A binder at this site had to settle against a largely helical surface where glutamates and a few basic residues were interspersed with hydrophobic side chains. Charged groups are costly to take out of water, so the problem was to cover the nonpolar parts while leaving the polar ones suitably paired. The target was a YdhG-like domain-containing protein from a Bacteroidia bacterium, and the binder was a nanobody. All structures were computed, and so was every verdict on whether a change strengthened, weakened or maintained binding; nothing was measured.

Target sequence: MNEKITDYIKNAPPGHREILEVLRGLILETVEGVVEEYKWRRPVFVKGSEFAYLRDASKHVALGFYKGHLLEDQKGLLEGEGIEMRHIKFHKLEDIDREQLKKWIAAASLG

Starting nanobody: QVQLVESGGGLVQPGRSLRLSCAASGYTVSYYRNAWYRQAPGKQRELVASISSEGSTKYADSVKGRFTISRDNGKNTVYLQMNSLKPEDTAVYYCNVYGSNYWGQGTQVTVSS

Co-folded model of the target and the binder:
């Protein structure tokens, strides 16, 4: 486990810390051989290439996907105005749909 | 910082039981997949058992039916109950977060008559 990411999570506001830990744990258990890196001032997850990041924002936590435009999103839950990057925001633990996120995380890690 | 402290190893006779404990700090065990590995002299470290964040368990074929992984979220601790121990179970046992490079010192289990 990357110590800079552990510190990033510990330094987040209490409500955000739990969300960040749940998301980190979900990525680590979903993607075999994932590498954790701290760059661009945030947690970044790599398998071959960077596929996801976590961001502690002032009012939410974001899980982002660098090639998020390739993910299936029939409900329109992913946000982002760029060509490729998409993210989803979490304000509380109840916002985390583990089954949906596992699917996106797995798909994103493949490329 | 993450810290993992394994304990509960020892010397036991074949057929007996041991319970290993892994006290974790610096992360919340219930949010991660936790695992027990073992390494016998001259062999590679191998996965023995894991418990997912949702509580699903997996076991190596060599220990199925004899070993049980569990956790106590209140104590932030992961356990390995080892029943019907065999000489082949002799190894240093390690706990960690599955897929991570973070390793403690481990606890020695020796099964000998």
């Amino acid at each position: 486990m990357n110590e800079k990411i552990t510190d990033y999570i510990k330094n987040a506001p209490p409500g955000h810390r739990e969300i960040l830990e749940v998301l980190r744990g979900l990525i680590l258990e979903t993607v075999e051989g994932v590498v954790e890196e701290y760059k661009w001032r945030r947690p970044v997850f790599v398998k071959g290439s960077e596929f996801a990041y976590l961001r502690d924002a002032s009012k939410h936590v974001a899980l982002g996907f660098y090639k998020g435009h390739l993910l299936e999103d029939q409900k329109g839950l992913l946000e982002g105005e760029g060509i490729e990057m998409r993210h989803i925001k979490f304000h509380k633990l109840e916002d985390i749909d583990r089954e949906q996120l596992k699917k996106w995380i797995a798909a994103a890690s493949l490329g | 910082q993450v810290q993992l402290v394994e304990s509960g190893g020892g010397l036991v006779q074949p057929g007996r039981s041991l319970r290993l404990s892994c006290a974790a700090s610096g992360y919340t065990v219930s949010y991660y997949r936790n695992a027990w590995y073992r390494q016998a002299p001259g062999k590679q470290r191998e996965l023995v058992a894991s418990i997912s964040s949702e509580g699903s368990t997996k076991y190596a074929d060599s220990v199925k039916g004899r070993f049980t992984i569990s956790r106590d979220n209140g104590k932030n601790t992961v356990y390995l109950q080892m029943n019907s121990l065999k000489p082949e179970d002799t190894a240093v046992y390690y706990c960690n977060v599955y897929g991570s490079n973070y390793w403690g010192q481990g606890t020695q289990v020796t099964v000998s008559s």

Residues are numbered sequentially along each chain, not by an antibody scheme. At the start, the binder's CDR1 lay along the target helix bearing E21 to E29, its CDR2 reached the target's E29, R98 and K102, and its CDR3 met the target's M1 and E32. Each round altered the best design so far, called the template.

In round 1, V97F in CDR3 was evaluated for its effect on binding, and the predicted call was strongly unfavorable. The binder's valine had rested against the target's M1. With phenylalanine there, no reliable arrangement of the complex emerged, so the new contacts could not be read. The ring may have been too bulky for the space. V97 stayed.

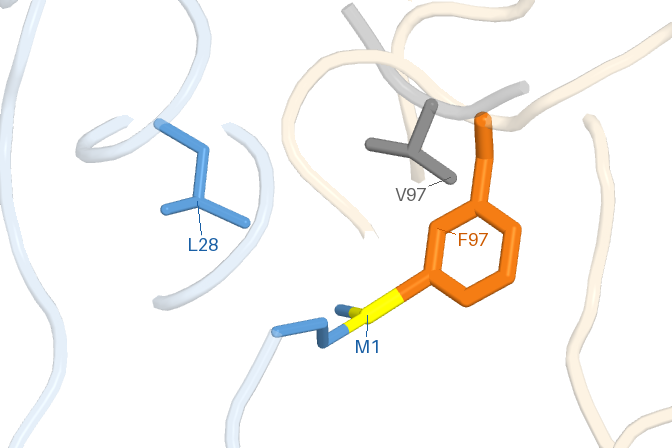
V97F near the target's M1 and L28, with the old side chain in gray, the new one in orange and target residues in blue. Only one of the repeated predictions is pictured each time, with dashes for its possible hydrogen bonds; the discussion ignores those that don't recur across predictions.

In round 2, S30R in CDR1 was predicted to favor binding. Neither the serine nor the arginine made a consistent contact with the target. Elsewhere, the binder's Y31 gained contact with the target's E18, while the binder's S53 lost its hydrogen bonds to the target's E29. A positive charge might suit this acidic surface from a distance, but the contacts did not explain the gain. S30R entered the template.

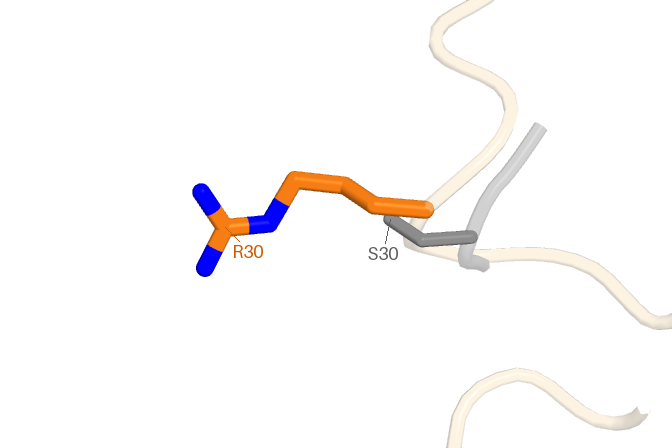
S30R, with no target residue near enough to be drawn.

Carrying Y32N in round 3, the binder was expected to bind far worse than the template. This CDR1 tyrosine had spread across the target's M1, E21, R24 and G25 and hydrogen-bonded to E21. The asparagine variant could not be placed with confidence. Asparagine can form hydrogen bonds, but it probably lacked the reach and the broad face to cover that stretch of helix. The tyrosine was kept.

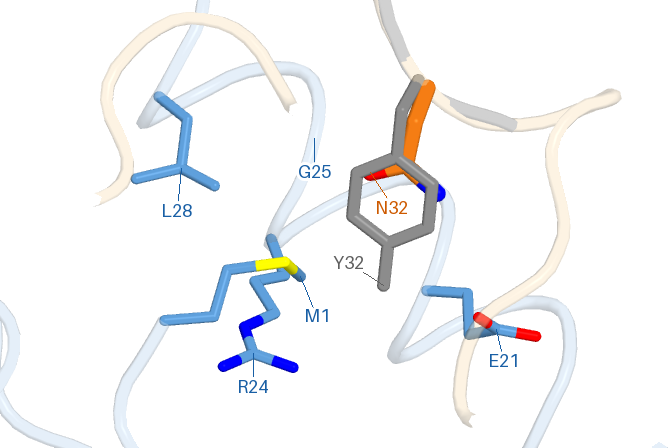
Y32N, laid onto the earlier design's pose, with the target's M1, E21, R24, G25 and L28.

Relative to the template, G99N in round 4 made the modelled interaction stronger. The CDR3 glycine had only grazed the target's L28 and V34. The asparagine hydrogen-bonded to the backbone of the target's L28, V31 and G33 and lay against V34. The binder's S53 also recovered its bonds to the target's E29, and the binder's Y98 gained packing against the target's E32. Where a helix ends in a loop, backbone groups are often left without partners, and a small neutral amide plausibly supplied them. G99N was carried forward.

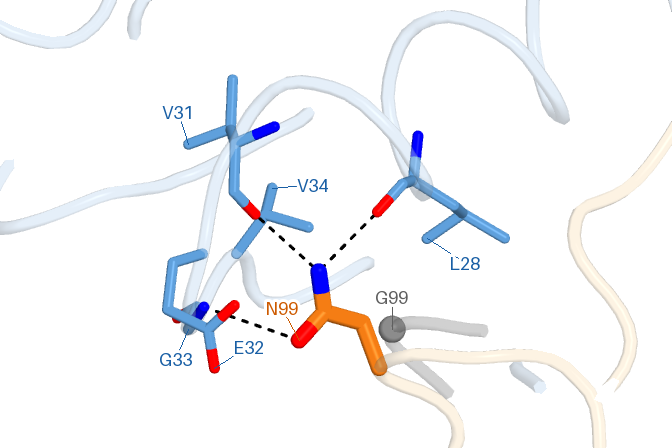
G99N beside the target's L28, V31, E32, G33 and V34.

Round 5 modified CDR1 through G26L and Y32E together, and predicted affinity fell sharply. The leucine only brushed the target's T6 and K10, where the glycine had brushed T6. The glutamate gave up the tyrosine's packing and hydrogen bond and put a negative charge near the target's E21. The pose shifted, and the binder's S53 again lost its bonds to the target's E29. The changes were not separated, but loss of the ring was a likely contributor given round 3, perhaps compounded by repulsion. Neither was kept.

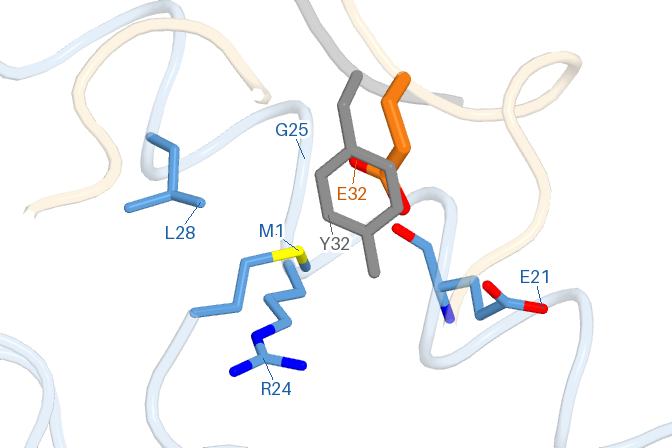
Y32E with the target's M1, E21, R24, G25 and L28.

Round 6 paired R33K in CDR1 with Y102D in CDR3, and the computed call on binding was favorable. The lysine lay against the target's E29, as the arginine had. The tyrosine had scarcely reached the target's M1, whereas the aspartate packed against it and hydrogen-bonded to its backbone. The binder's V2 also gained contact with that methionine, while the binder's S100 lost its bond to the M1 backbone. A carboxylate could suit the start of a chain, where a free amino group is available, but neither change could be credited alone. Both joined the template.

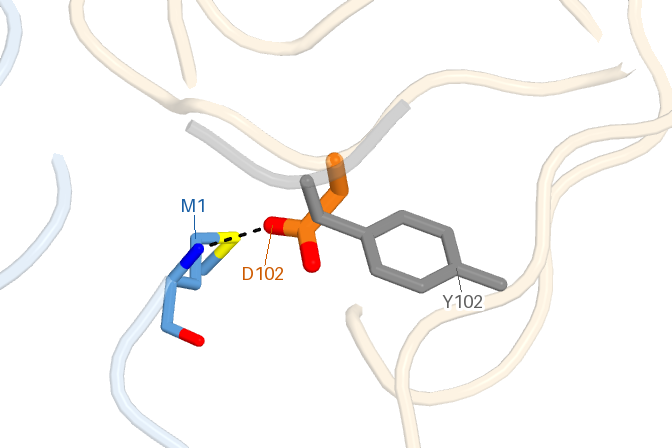
Y102D next to the target's M1.

In round 7, Y31R in CDR1 strongly disfavored binding in the prediction. The tyrosine had covered the target's E18, E21 and V22; the arginine kept only E21 and V22 and formed no salt bridge with either glutamate. The binder's Y98 also let go of the target's E32, and the binder's D102 stopped packing against the target's M1, although the binder's S100 regained its bond there. Opposite charge was apparently no substitute for a flat ring over this patch. The template was unchanged.

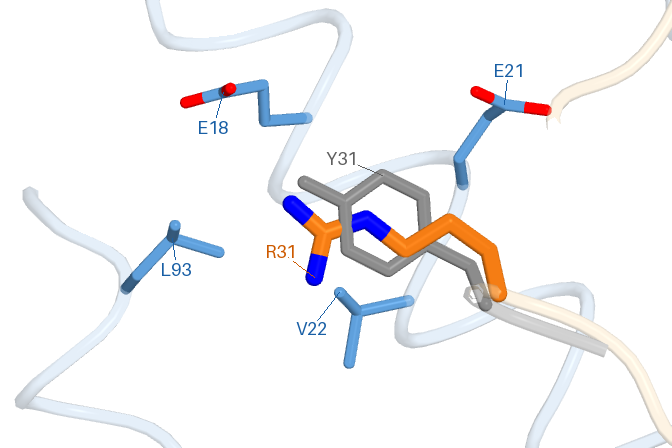
Y31R with the target's E18, E21, V22 and L93.

With Y98T in round 8, the binder was predicted to bind worse than the template. The CDR3 tyrosine had packed against the target's E32 and hydrogen-bonded to it, while the shorter threonine met the target's M1 and L28 instead. The binder's Y32 and N99 both lost their contacts with L28. The new hydrophobic contacts seemingly did not make up for the lost reach and the disturbed neighbors. Y98 remained.

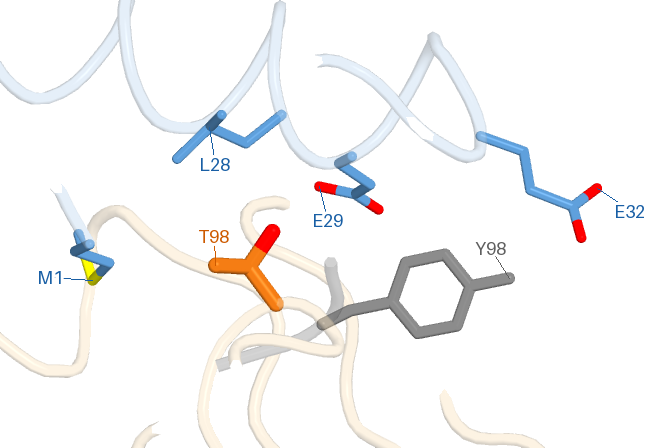
Y98T among the target's M1, L28, E29 and E32.

T28N in round 9 made the computed interaction neither stronger nor weaker. The CDR1 threonine had hydrogen-bonded to the target's E21 through both backbone and side chain, yet the asparagine only skimmed it. Some packing by the binder's Y98 and D102 also disappeared. The lost bonds may have been worth little because water could replace them. The template kept T28.

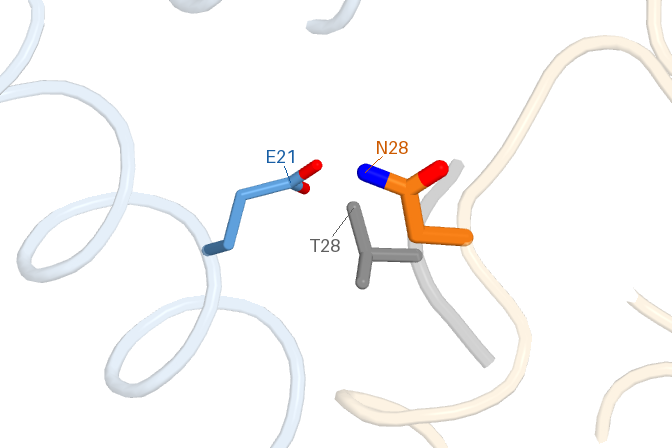
T28N beside the target's E21.

Round 10 introduced S56D in CDR2, and expected affinity held steady. Neither residue had a lasting contact with the target, which was consistent with a position outside the interface. The binder's E54 no longer sat close to the target's E29, with no evident benefit. The change was not adopted.

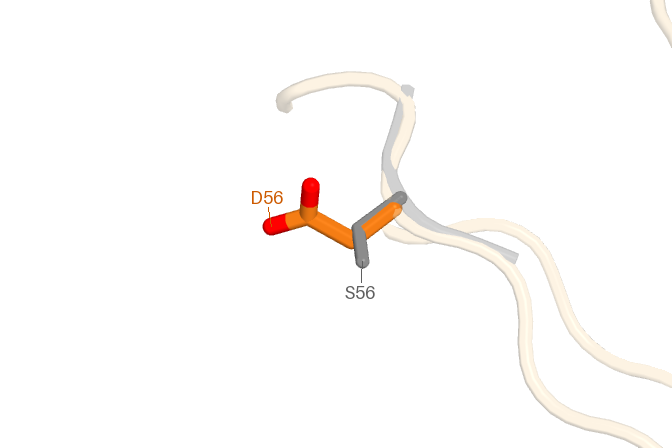
S56D, with no target residue within drawing range.

In round 11, S52N in CDR2 and D102W in CDR3 were evaluated together, and the predicted call was unfavorable. The asparagine, like the serine, made only glancing contact with the target's E29. The tryptophan preserved the packing and backbone hydrogen bond to the target's M1 and added contact with its E3. The contacts therefore did not explain the decline. Losing the binder's negative charge near the target's N-terminus was one possibility, but the asparagine could also have been responsible. Both were dropped.

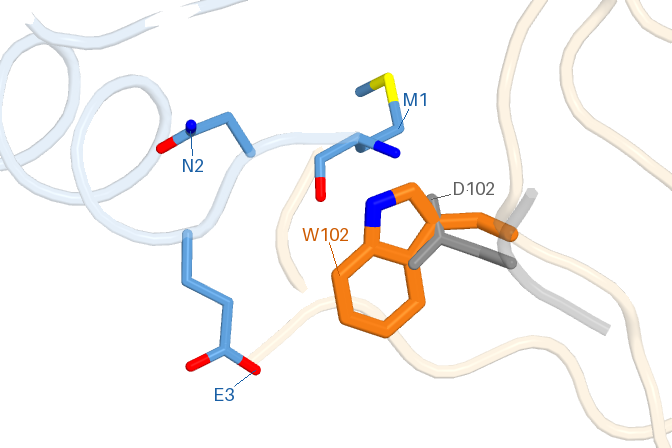
D102W with the target's M1, N2 and E3.

In round 12, E54D in CDR2 had a neutral influence on modelled binding. The glutamate had lain against the target's R98 and formed a salt bridge with its K102, but had also been near the like-charged E29. The shorter aspartate kept only a faint contact with R98. Attraction and repulsion may have been removed in equal measure, or neither mattered much. E54 stayed.

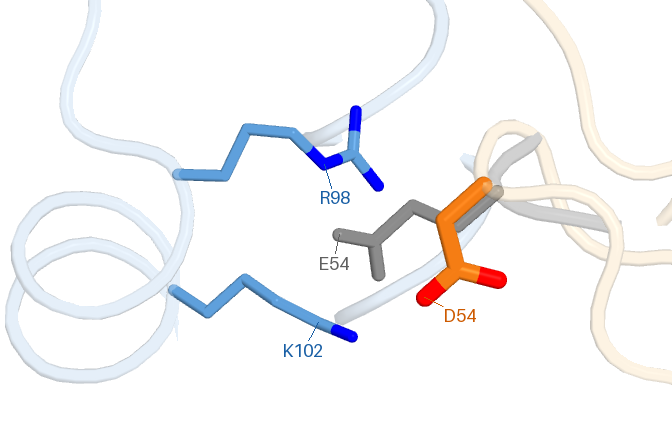
E54D near the target's R98 and K102.

Carrying Y31S in round 13, the binder was expected to bind worse than the template. Of the target's E18, E21 and V22, the serine reached only E21. It offered a hydroxyl, as tyrosine did, but presumably too little surface to cover the valine and the nonpolar stems of the glutamates. It was not kept.

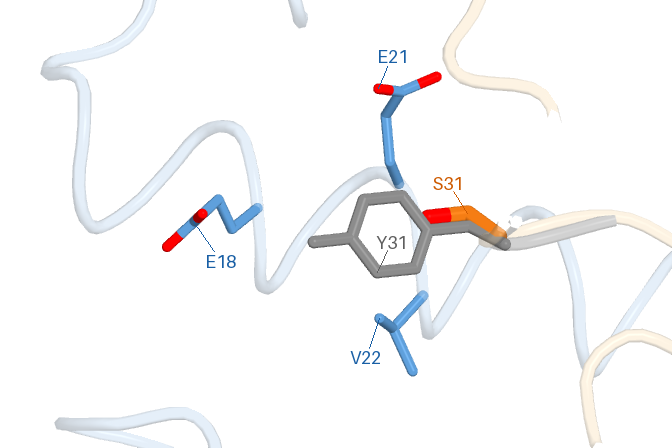
Y31S with the target's E18, E21 and V22.

Relative to the template, Y31M in round 14 made the predicted interaction weaker. Methionine retained the target's E21 and V22 but missed E18, and the binder's Y98 lost its packing against the target's E32. A flexible hydrophobic chain apparently could not match the ring's coverage. Y31 remained.

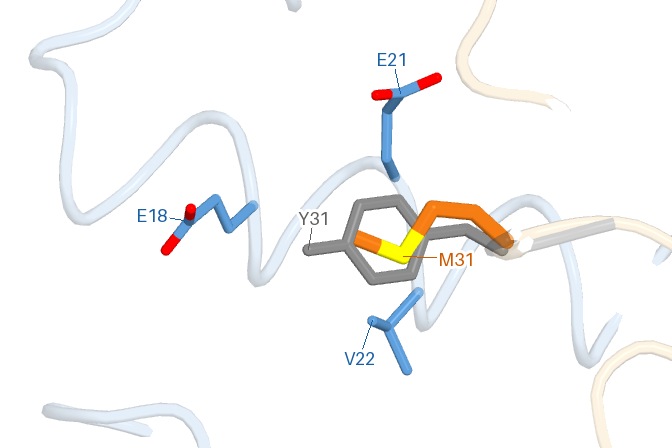
Y31M with the target's E18, E21 and V22.

Round 15 modified CDR2 through S52G, and computed affinity stayed level. Serine and glycine were equally marginal neighbors of the target's E29, so the hydroxyl seemed dispensable. The binder's E54 was no longer close to that glutamate, again with no evident gain. The template kept the serine.

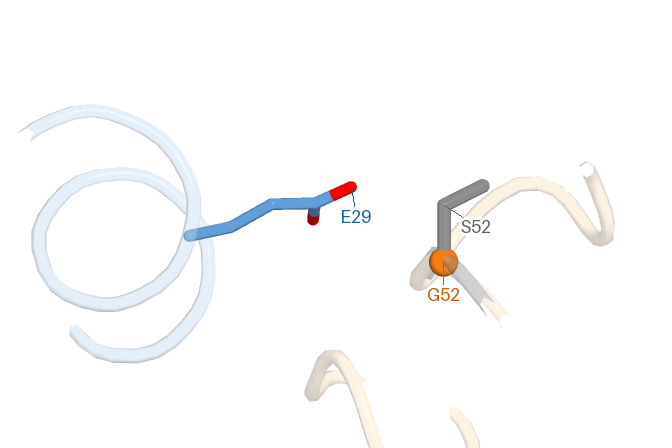
S52G near the target's E29.

In round 16, Y31F was evaluated, and the predicted call on binding was neutral. Phenylalanine covered the target's E18, E21 and V22 just as tyrosine had, and the binder's E54 lost its proximity to the target's E29. Set beside arginine, serine and methionine, which all missed E18, this suggested that the ring mattered and its hydroxyl did not. The template kept Y31.

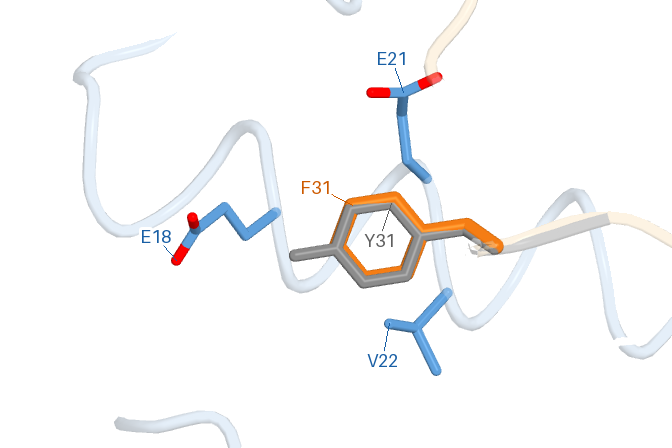
Y31F with the target's E18, E21 and V22.

The best design overall was the template from round 6, carrying S30R, R33K, G99N and Y102D. It was predicted to bind far better than the starting nanobody, with a confidently modelled interface.

Final nanobody: QVQLVESGGGLVQPGRSLRLSCAASGYTVRYYKNAWYRQAPGKQRELVASISSEGSTKYADSVKGRFTISRDNGKNTVYLQMNSLKPEDTAVYYCNVYNSNDWGQGTQVTVSS

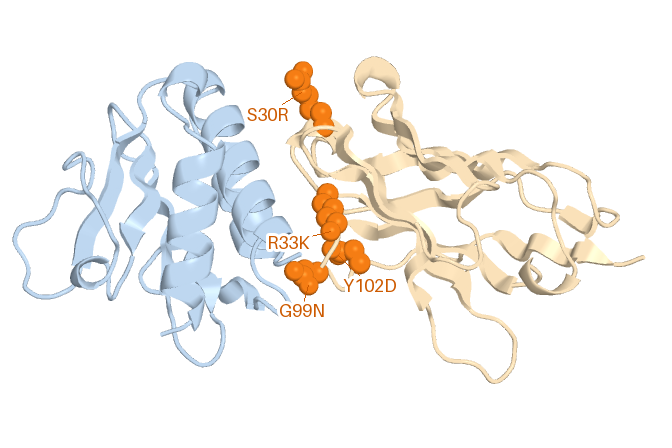
The whole final complex, with the target in pale blue, the binder in pale orange and the side chains that differ from the start as orange spheres.

Taken together, the predictions favored aromatic cover of this helix: tyrosine or phenylalanine at binder position 31 over the target's E18, E21 and V22, and tyrosine at binder position 32 across the target's M1 and E21 to L28. In CDR3 they favored a compact valine at 97, a tyrosine at 98 reaching the target's E32, and an asparagine at 99 bonding to the target's backbone around the helix end. The binder's R30 helped for unclear reasons, and its K33 and D102 were supported only as a pair. Binder positions 28, 52, 54 and 56 each tolerated a modest single change without gain. The predictions argued against adding bulk at binder position 97, shortening 32 or 98, and trading the ring at 31 for a small, flexible or charged side chain, even a positive one facing the target's glutamates.